# Side-chain swaps in a minibinder for spermidine synthase

The starting design was a 64-residue helical minibinder, modelled with its fourth helix lying against spermidine synthase from Lentzea. Every structure and effect on binding described here came from computational prediction, not measurement.

Target, possibly one domain of the enzyme: MRFETVERRRVRFGMADVEQDRDRREAWLISVDGTPQSYVDLLDPASLPFDVMRRVADVIDALPPGPVNALHIGGAACSLPRYVQHVRRGSDQLVVDFDGDLVDLVNAHLPLPAGISVRVENGLDTIRSARDLDLIVVDAFEGGSMPEEFASTEFHRHVSEALTGDRTYIVNVLDQPGLRTTTRLIDAISAQFGVPLVIADLGVLAGTGTGNVVLVSTKATLPVAELEARAREARFPASVSVGL

Starting binder: SQQRYINQLKEYPSEEQLKTILELLDNGDYDGARKYVERVINDSILWTVMVILEKLIEAIIEES

Computed backbone of the complex, before any changes:
Amino acid sequence: MRFETVERRRVRFGMADVEQDRDRREAWLISVDGTPQSYVDLLDPASLPFDVMRRVADVIDALPPGPVNALHIGGAACSLPRYVQHVRRGSDQLVVDFDGDLVDLVNAHLPLPAGISVRVENGLDTIRSARDLDLIVVDAFEGGSMPEEFASTEFHRHVSEALTGDRTYIVNVLDQPGLRTTTRLIDAISAQFGVPLVIADLGVLAGTGTGNVVLVSTKATLPVAELEARAREARFPASVSVGL
Amino acid sequence: SQQRYINQLKEYPSEEQLKTILELLDNGDYDGARKYVERVINDSILWTVMVILEKLIEAIIEES
């Protein structure tokens, strides 16, 4: 048994499991209703076994170097904020999650490094007053899907107003054949930022199954050819394209 | 129980893929199930599906 359950608790959006990875000394799996949500290796924050998180990290690695002021909406155990803190020392990062019971459960087992704060807030409310951010990441899932309000035009107006500098915005969405949520997101992002970069498995784009789509908007010059080359080295080739 | 993890698996693979996974598990071919999943499941969700599969395998072994 690779994963040993340490605690199981009812949380806002389901039954959470905190499990220790027996193959690693200080690695943890957080699941809700049996679905893995986050994996954190406290001794190796660069260990991002969710392929979609590796893709998001590759985008962030391609941005101009240095510390960032970031807002993360969602992200359970903060695997991506921990990665960013590791590679961009001195960053100031806020994570907001609406599930206070999950936040408490994670905090009991997973200490946060300096520079990361977690608040129990609705990200729809937080964004209204957010300002002077270099990076906003939306990784919000409630009951296995992104709430529809995070795809709205109003939400994205607030995202646009909160960002400064290169105005980098990243969305992770789990989408179905037909790509309805992705299409809504592209429309809402385009109204504020122009057409986003889209990163997804070719199988997802071809409609052969469920998978993650990463949407990126930034004024920074991204090395699209290098990002695509890394995606092609995956077991399933991914596309990096402007829009769909 | 096994049914919990089977229900979670339904959310990701196609019905044909799920049938193949369950047939391999029914035959006790756990390595065959792992290799099949690694071959056919989209990379963006592969780790999630592999974790659910390993938990299902553990539940099968414990209940045998």
């Amino acid at each position: 048994m690779r994963f040993e359950t340490v605690e199981r608790r009812r949380v806002r959006f389901g039954m959470a499991d905190v499990e220790q990875d027996r193959d690693r000394r200080e690695a943890w799996l957080i699941s809700v209703d049996g679905t893995p949500q986050s994996y954190v290796d406290l001794l190796d924050p660069a260990s991002l076994p969710f392929d979609v998180m590796r893709r998001v990290a590759d985008v962030i690695d391609a941005l101009p170097p240095g510390p960032v002021n970031a807002l993360h909406i969602g992200g359970a155990a903060c695997s991506l904020p921990r990665y960013v803190q590791h590679v961009r020392r001195g960053s100031d990062q806020l994570v907001v999650d609406f599930d206070g019971d999950l936040v408490d459960l994670v905090n009991a087992h997973l200490p946060l490094p300096a520079g990361i704060s977690v608040r129990v807030e609705n990200g729809l409310d937080t964004i209204r007053s957010a300002r002077d951010l270099d990076l906003i990441v939306v990784d919000a899932f409630e009951g296995g899907s992104m709430p529809e309000e995070f795809a709205s035009t109003e939400f994205h107006r607030h995202v646009s107003e909160a960002l400064t500098g290169d105005r980098t915005y990243i969305v992770n969405v789990l989408d179905q054949p037909g790509l309805r949520t992705t299409t809504r997101l592209i429309d809402a992002i385009s109204a504020q930022f122009g057409v986003p970069l889209v990163i997804a498995d070719l199988g997802v784009l071809a409609g052969t199954g469920t998978g993650n789509v990463v949407l990126v908007s930034t004024k920074a010059t991204l090395p699209v050819a290098e990002l695509e080359a890394r995606a092609r080295e995956a077991r399933f080739p991914a596309s990096v394209s402007v829009g769909l | 129980s096994q049914q919990r993890y089977i229900n979670q698996l339904k959310e990701y693979p196609s019905e044909e893929q799920l049938k193949t996974i369950l047939e391999l598990l029914d035959n006790g071919d756990y390595d065959g199930a792992r290799k099949y999943v690694e071959r056919v499941i989209n990379d963006s969700i592969l780790w999630t599906v592999m974790v659910i599969l390993e938990k299902l395998i553990e539940a099968i072994i414990e209940e045998s």

Where helix 4 began, the binder's Asn42, Asp43 and Ser44 hydrogen-bonded to the target around Asp201 and Thr210. Farther along, binder Trp47, Thr48, Val51 and Ile52 covered a nonpolar patch including target Phe3, Pro36 and Phe50, while helix 1 met the target's Asp33 to Thr35 stretch. Each variant was built from, and compared with, the best design so far, called the reference.

## 1. Alanine in place of Asn42

When alanine was put in place of Asn42, predicted binding went down. From the loop before helix 4, the asparagine had rested against target Val204 and hydrogen-bonded to the Thr210 backbone. The variant could not be placed reliably, but losing that bond, which a methyl group cannot make, was a plausible cause.

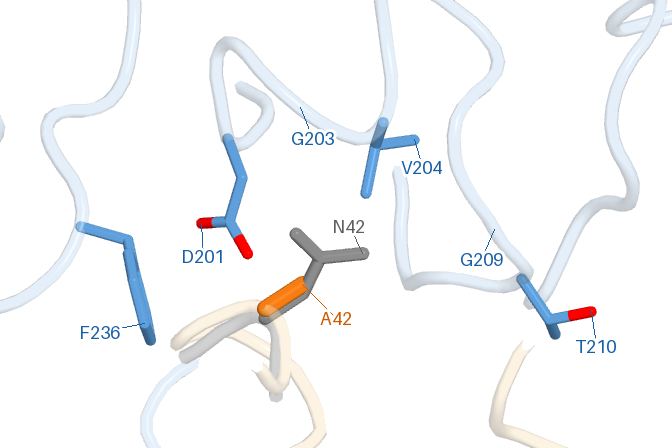
Alanine (orange) in place of Asn42 (gray), with target residues including Val204 and Thr210 in blue. Only one of the repeated predictions is pictured each time, with dashes for its possible hydrogen bonds; a bond that most other predictions lack is treated as absent in the text.

## 2. Swaps at Val40, Leu46 and Ile52

With leucine in place of Val40, alanine in place of Leu46 and valine in place of Ile52, the binder was predicted to underperform the reference. Val40, in helix 3, and Leu46, in helix 4, had only grazed target Phe236 and Arg235, respectively, whereas Ile52 had pressed on target Pro36. Shortening it may have loosened that packing, but no dependable complex emerged, and the swaps were not separated.

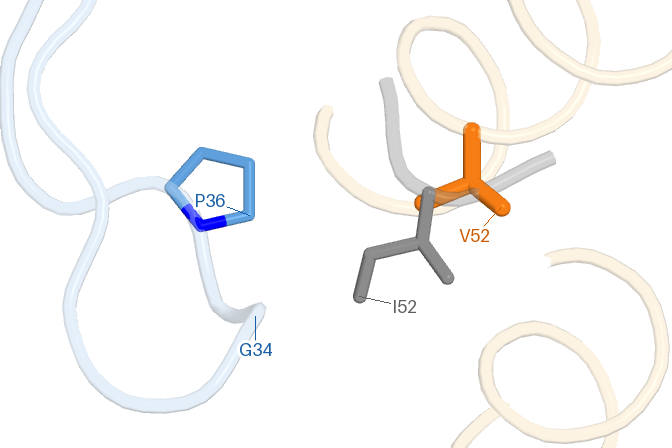
Valine in place of Ile52, beside target Gly34 and Pro36.

## 3. Leucine in place of Val51

Leucine in place of Val51 made for a looser binder in the prediction. The valine had nestled against target Phe3 and Pro36. The variant's position was uncertain, but since both side chains are nonpolar, leucine's longer, differently branched shape probably fitted less well.

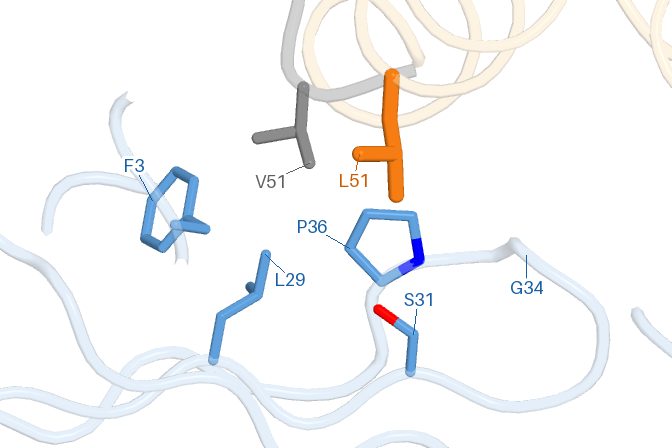
Leucine in place of Val51, near target Phe3, Leu29 and Pro36.

## 4. Proline in place of Asp43

Once the binder took proline in place of Asp43, its complex was expected to form far more readily. The aspartate had made hydrogen bonds and a salt bridge to target Arg235, but also sat near the like charge of target Asp51. Proline gave up those bonds and lay against target Asp201 and Phe236. Binder Leu46 now also reached Phe236, and binder Trp47 and Met50 took over from Glu58 against target Met1.

Relief of repulsion may have helped, along with proline's rigid ring, which suits the first turn of a helix. This variant became the reference.

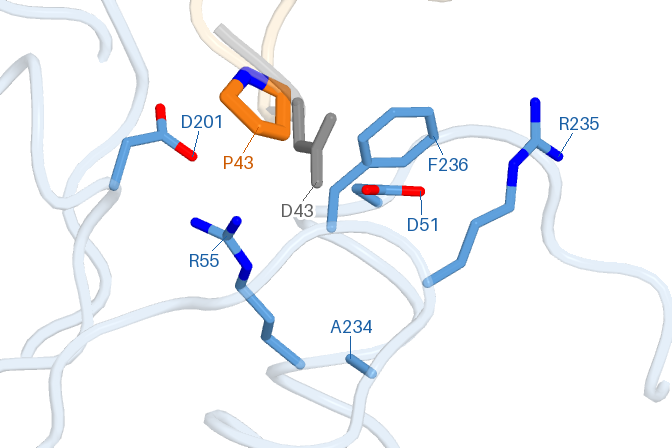
Proline in place of Asp43, among target Asp51, Asp201, Arg235 and Phe236.

## 5. Swaps at Pro43, Ser44 and Thr48

Putting lysine in place of Pro43, isoleucine in place of Ser44 and valine in place of Thr48 sent predicted binding sharply down. Ser44 had hydrogen-bonded to target Asp201 and the Asn212 backbone, and Thr48 had leaned on target Pro36. No trustworthy arrangement was found. Losing the proline ring and serine hydroxyl together could explain the fall, though no single swap could be blamed.

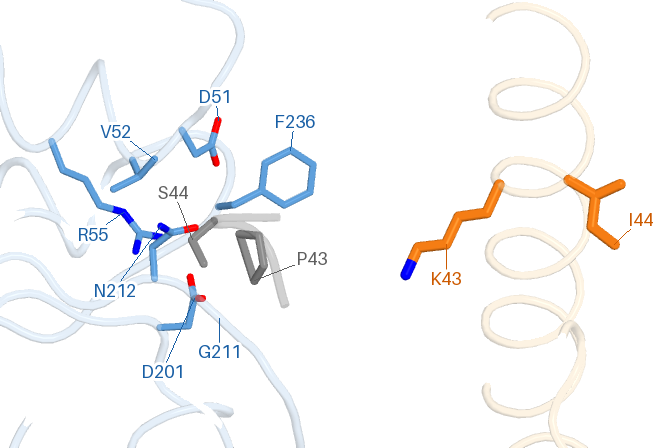
Lysine in place of Pro43 and isoleucine in place of Ser44, laid onto the reference pose near target Asp201, Asn212 and Phe236.

## 6. Swaps at Pro43, Glu54 and Glu58

The form with threonine in place of Pro43, isoleucine in place of Glu54 and aspartate in place of Glu58 was predicted to grip far less tightly. The glutamates, late in helix 4, had merely brushed target Met1 and Arg2. That left the loss of proline as the main suspect, although the variant had no clear placement to confirm it.

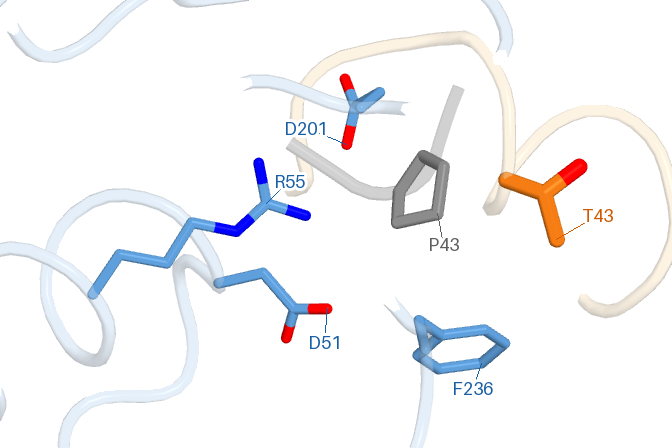
Threonine in place of Pro43, laid onto the reference pose near target Asp201 and Phe236.

## 7. Valine in place of Tyr12

When valine was put in place of Tyr12, computed binding fell. This loop tyrosine had lightly touched target Thr35, Leu174 and Thr210, and valine kept only the touch on Thr210. The ring's reach apparently mattered, even through such faint contacts.

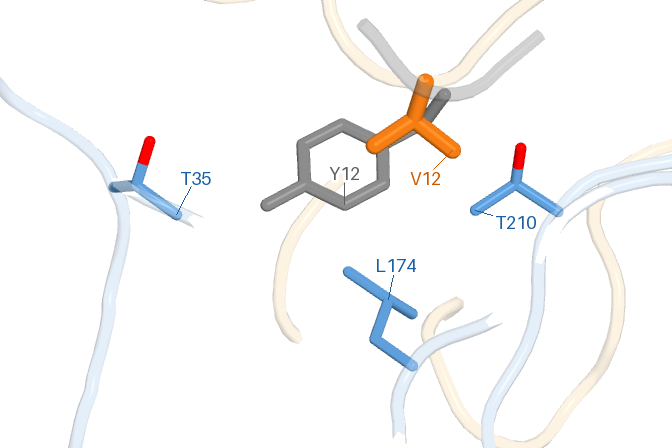
Valine in place of Tyr12, with target Thr35, Leu174 and Thr210.

## 8. Asparagine in place of Ser44

With asparagine in place of Ser44, the binder fell far short of the reference in predicted binding. Its placement was unresolved. Asparagine can also form hydrogen bonds, so polarity alone seemed insufficient: the space by target Asp201 and Asn212 probably required serine's small size and short reach.

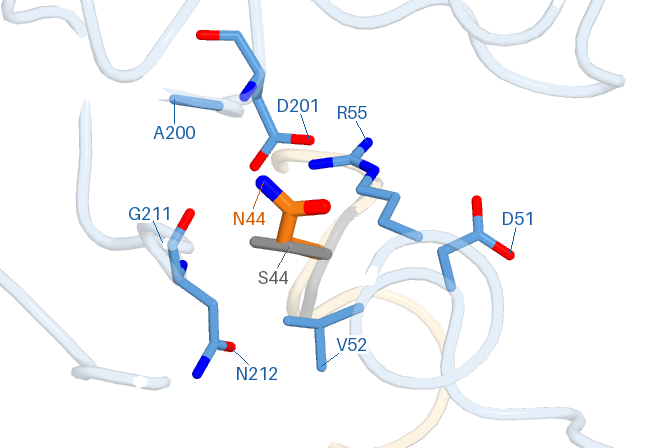
Asparagine in place of Ser44, laid onto the reference pose near target Asp201, Gly211 and Asn212.

## 9. Valine in place of Arg4

Valine in place of Arg4 left the modelled binder about as tight as the reference. In helix 1, the arginine had formed a salt bridge with target Asp17 while lying near positively charged target Arg8. Valine just skimmed target Asp33 and Gly34. Losing an attraction and a repulsion together may have cancelled out, and the reference was retained.

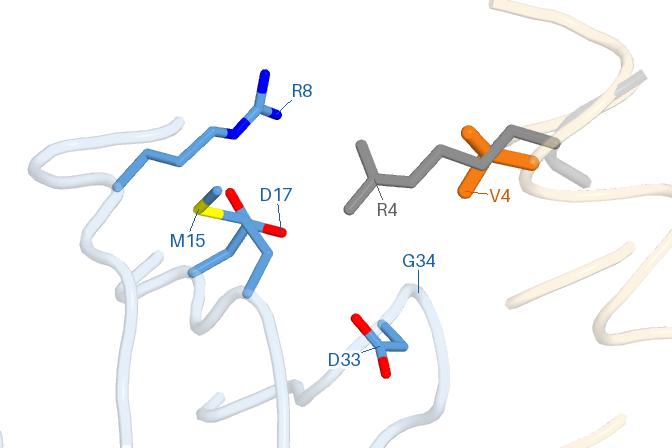
Valine in place of Arg4, with target Arg8, Asp17, Asp33 and Gly34.

## 10. Aspartate in place of Asn42

Once the binder took aspartate in place of Asn42, its complex was expected to form far less readily. In the reference, the asparagine lay against target Asp201, Gly203 and Val204 and bonded to the backbone of Gly209 and Thr210. The variant gave no reliable complex. Aspartate has nearly the same shape, so the likely problems were the missing hydrogen-bond donor and a negative charge beside Asp201.

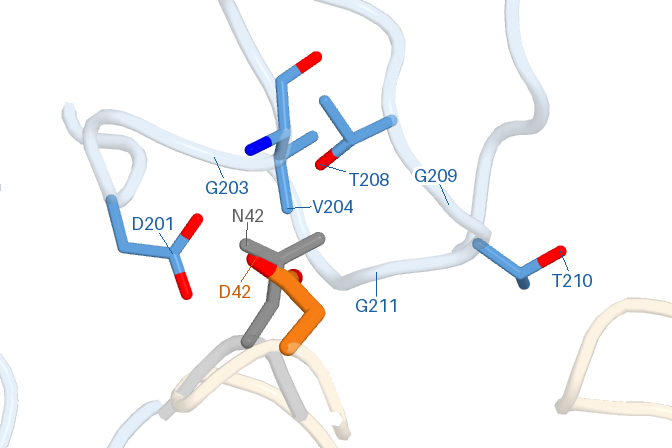
Aspartate in place of Asn42, near target Asp201, Gly209 and Thr210.

## 11. Swaps at Asn42 and Ser44

Putting threonine in place of Asn42 and lysine in place of Ser44 lowered predicted binding greatly. Both original residues had bonded to target backbone. Threonine was perhaps too short and lysine too long to do the same, but neither their positions nor their separate effects were established.

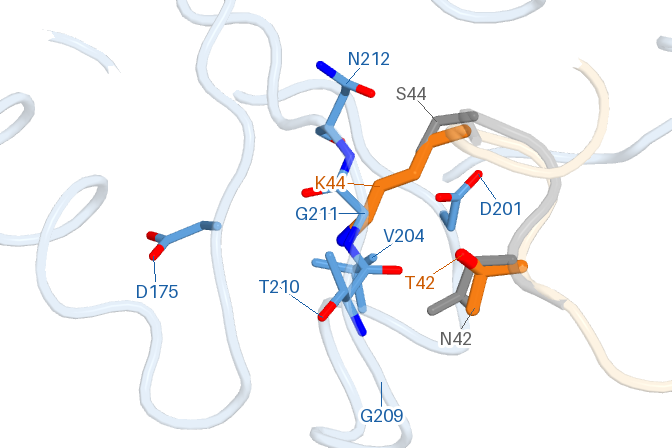
Threonine in place of Asn42 and lysine in place of Ser44, laid onto the reference pose near target Asp201, Thr210 and Asn212.

## 12. Swaps at Gln8 and Ser44

The form with asparagine in place of Gln8 and glutamine in place of Ser44 had a far weaker predicted grip. Gln8, in helix 1, had bonded to the backbone of target Asp33 and rested on Gly34. How the variant sat was unclear, but variant 8 suggested that a larger amide at position 44 could suffice to explain the loss.

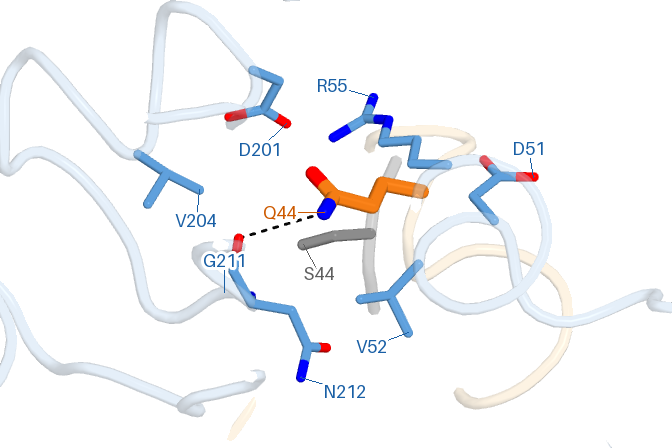
Glutamine in place of Ser44, near target Asp201, Gly211 and Asn212.

## 13. Swaps at Arg4, Glu11 and Trp47

When valine was put in place of Arg4, glutamine in place of Glu11 and phenylalanine in place of Trp47, predicted binding went up. Glu11, in helix 1, had lacked a steady partner, whereas glutamine brushed target Thr35 and Thr210. Phenylalanine kept tryptophan's contacts with target Met1, Leu29, Tyr39, Pro49 and Phe50 but lost Phe3.

These contacts did not readily explain the gain. Val4 alone had made little difference, which pointed to the other swaps or the combination. All three were carried into the new reference.

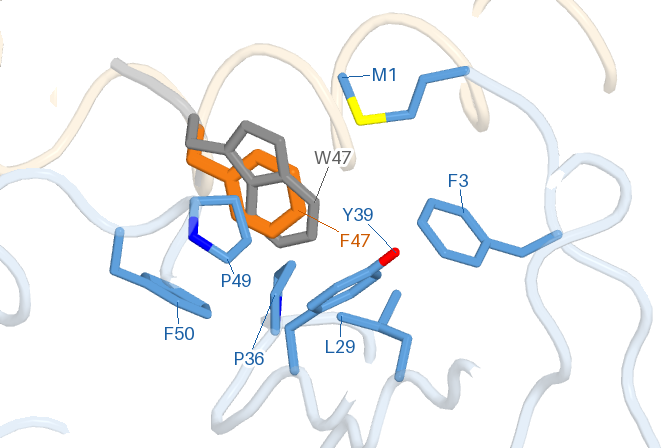
Phenylalanine in place of Trp47, among target Met1, Phe3, Leu29, Tyr39, Pro49 and Phe50.

## 14. Swaps at Asn42 and Phe47

With proline in place of Asn42 and tyrosine in place of Phe47, the binder was computed to underperform the reference. Proline kept only the packing against target Asp201, and tyrosine lost target Leu29 and Tyr39. Binder Pro43, Ile45 and Leu46 also lost contacts, although Pro43 gained target Glu233 and binder Tyr12 settled against target Leu174. Either the vanished hydrogen bonds at position 42 or a hydroxyl in a nonpolar patch could have been responsible.

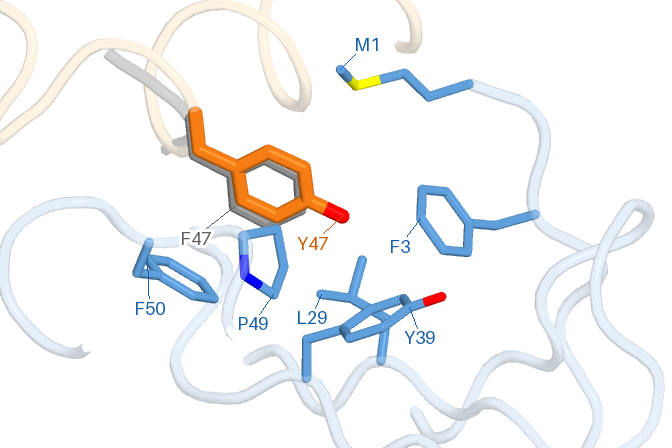
Tyrosine in place of Phe47, with target Leu29, Tyr39, Pro49 and Phe50.

## 15. Swaps at Gln8 and Met50

Alanine in place of Gln8 and leucine in place of Met50 made for a tighter binder in the prediction. Alanine stayed against target Gly34 but gave up hydrogen bonds to Asp33 and Thr35, and leucine, in helix 4, lost methionine's contact with target Met1. Meanwhile, binder Gln11 bonded to target Thr35 and binder Val51 gained target Phe3, while binder Phe47 left target Tyr39. The binder may have settled into a better fit, though neither swap could be credited alone. Both were kept.

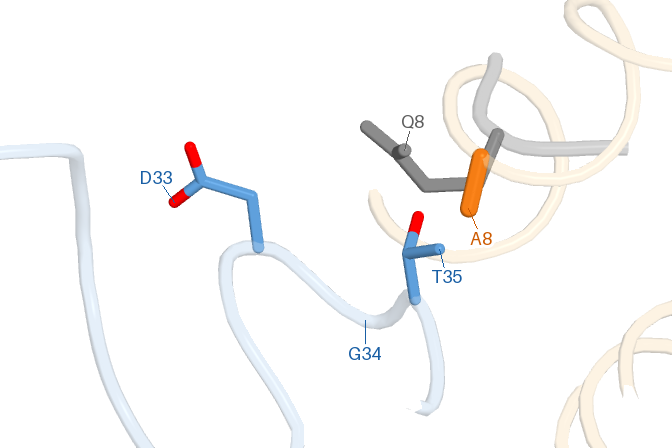
Alanine in place of Gln8, beside target Asp33, Gly34 and Thr35.

## What this target wants from a binder

Variant 15 was the best overall, with far better predicted binding than the start. It carried Val4, Ala8, Gln11, Pro43, Phe47 and Leu50.

Final binder: SQQVYINALKQYPSEEQLKTILELLDNGDYDGARKYVERVINPSILFTVLVILEKLIEAIIEES

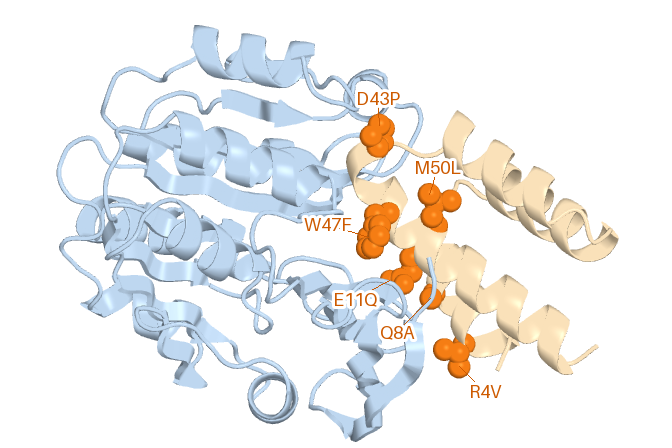
The final complex, with the target pale blue, the binder pale orange and side chains that differ from the start as orange spheres.

Above all, the predictions favor a precise entry into the binder's fourth helix: asparagine at 42 to bond with the backbone of target Gly209 and Thr210, proline at 43 against Asp201 and Phe236, and serine at 44 to bond with Asp201 and Asn212. They disfavor negative charge at 42 or 43 and anything bulkier at 44.

Along that helix, they favor a nonpolar aromatic ring at 47 against target Met1, Pro49 and Phe50, with binder Thr48, Val51 and Ile52 around target Pro36. Leucine at 51 is best avoided. Binder Lys55 kept its salt bridge to target Glu19 but was never varied.

Near target Gly34 and Thr35, the favored combination is a small residue at 8, a neutral amide at 11 and tyrosine rather than valine at 12. The preferences at 8, 11, 47, 48 and 52 are less certain, because those positions were only changed alongside others.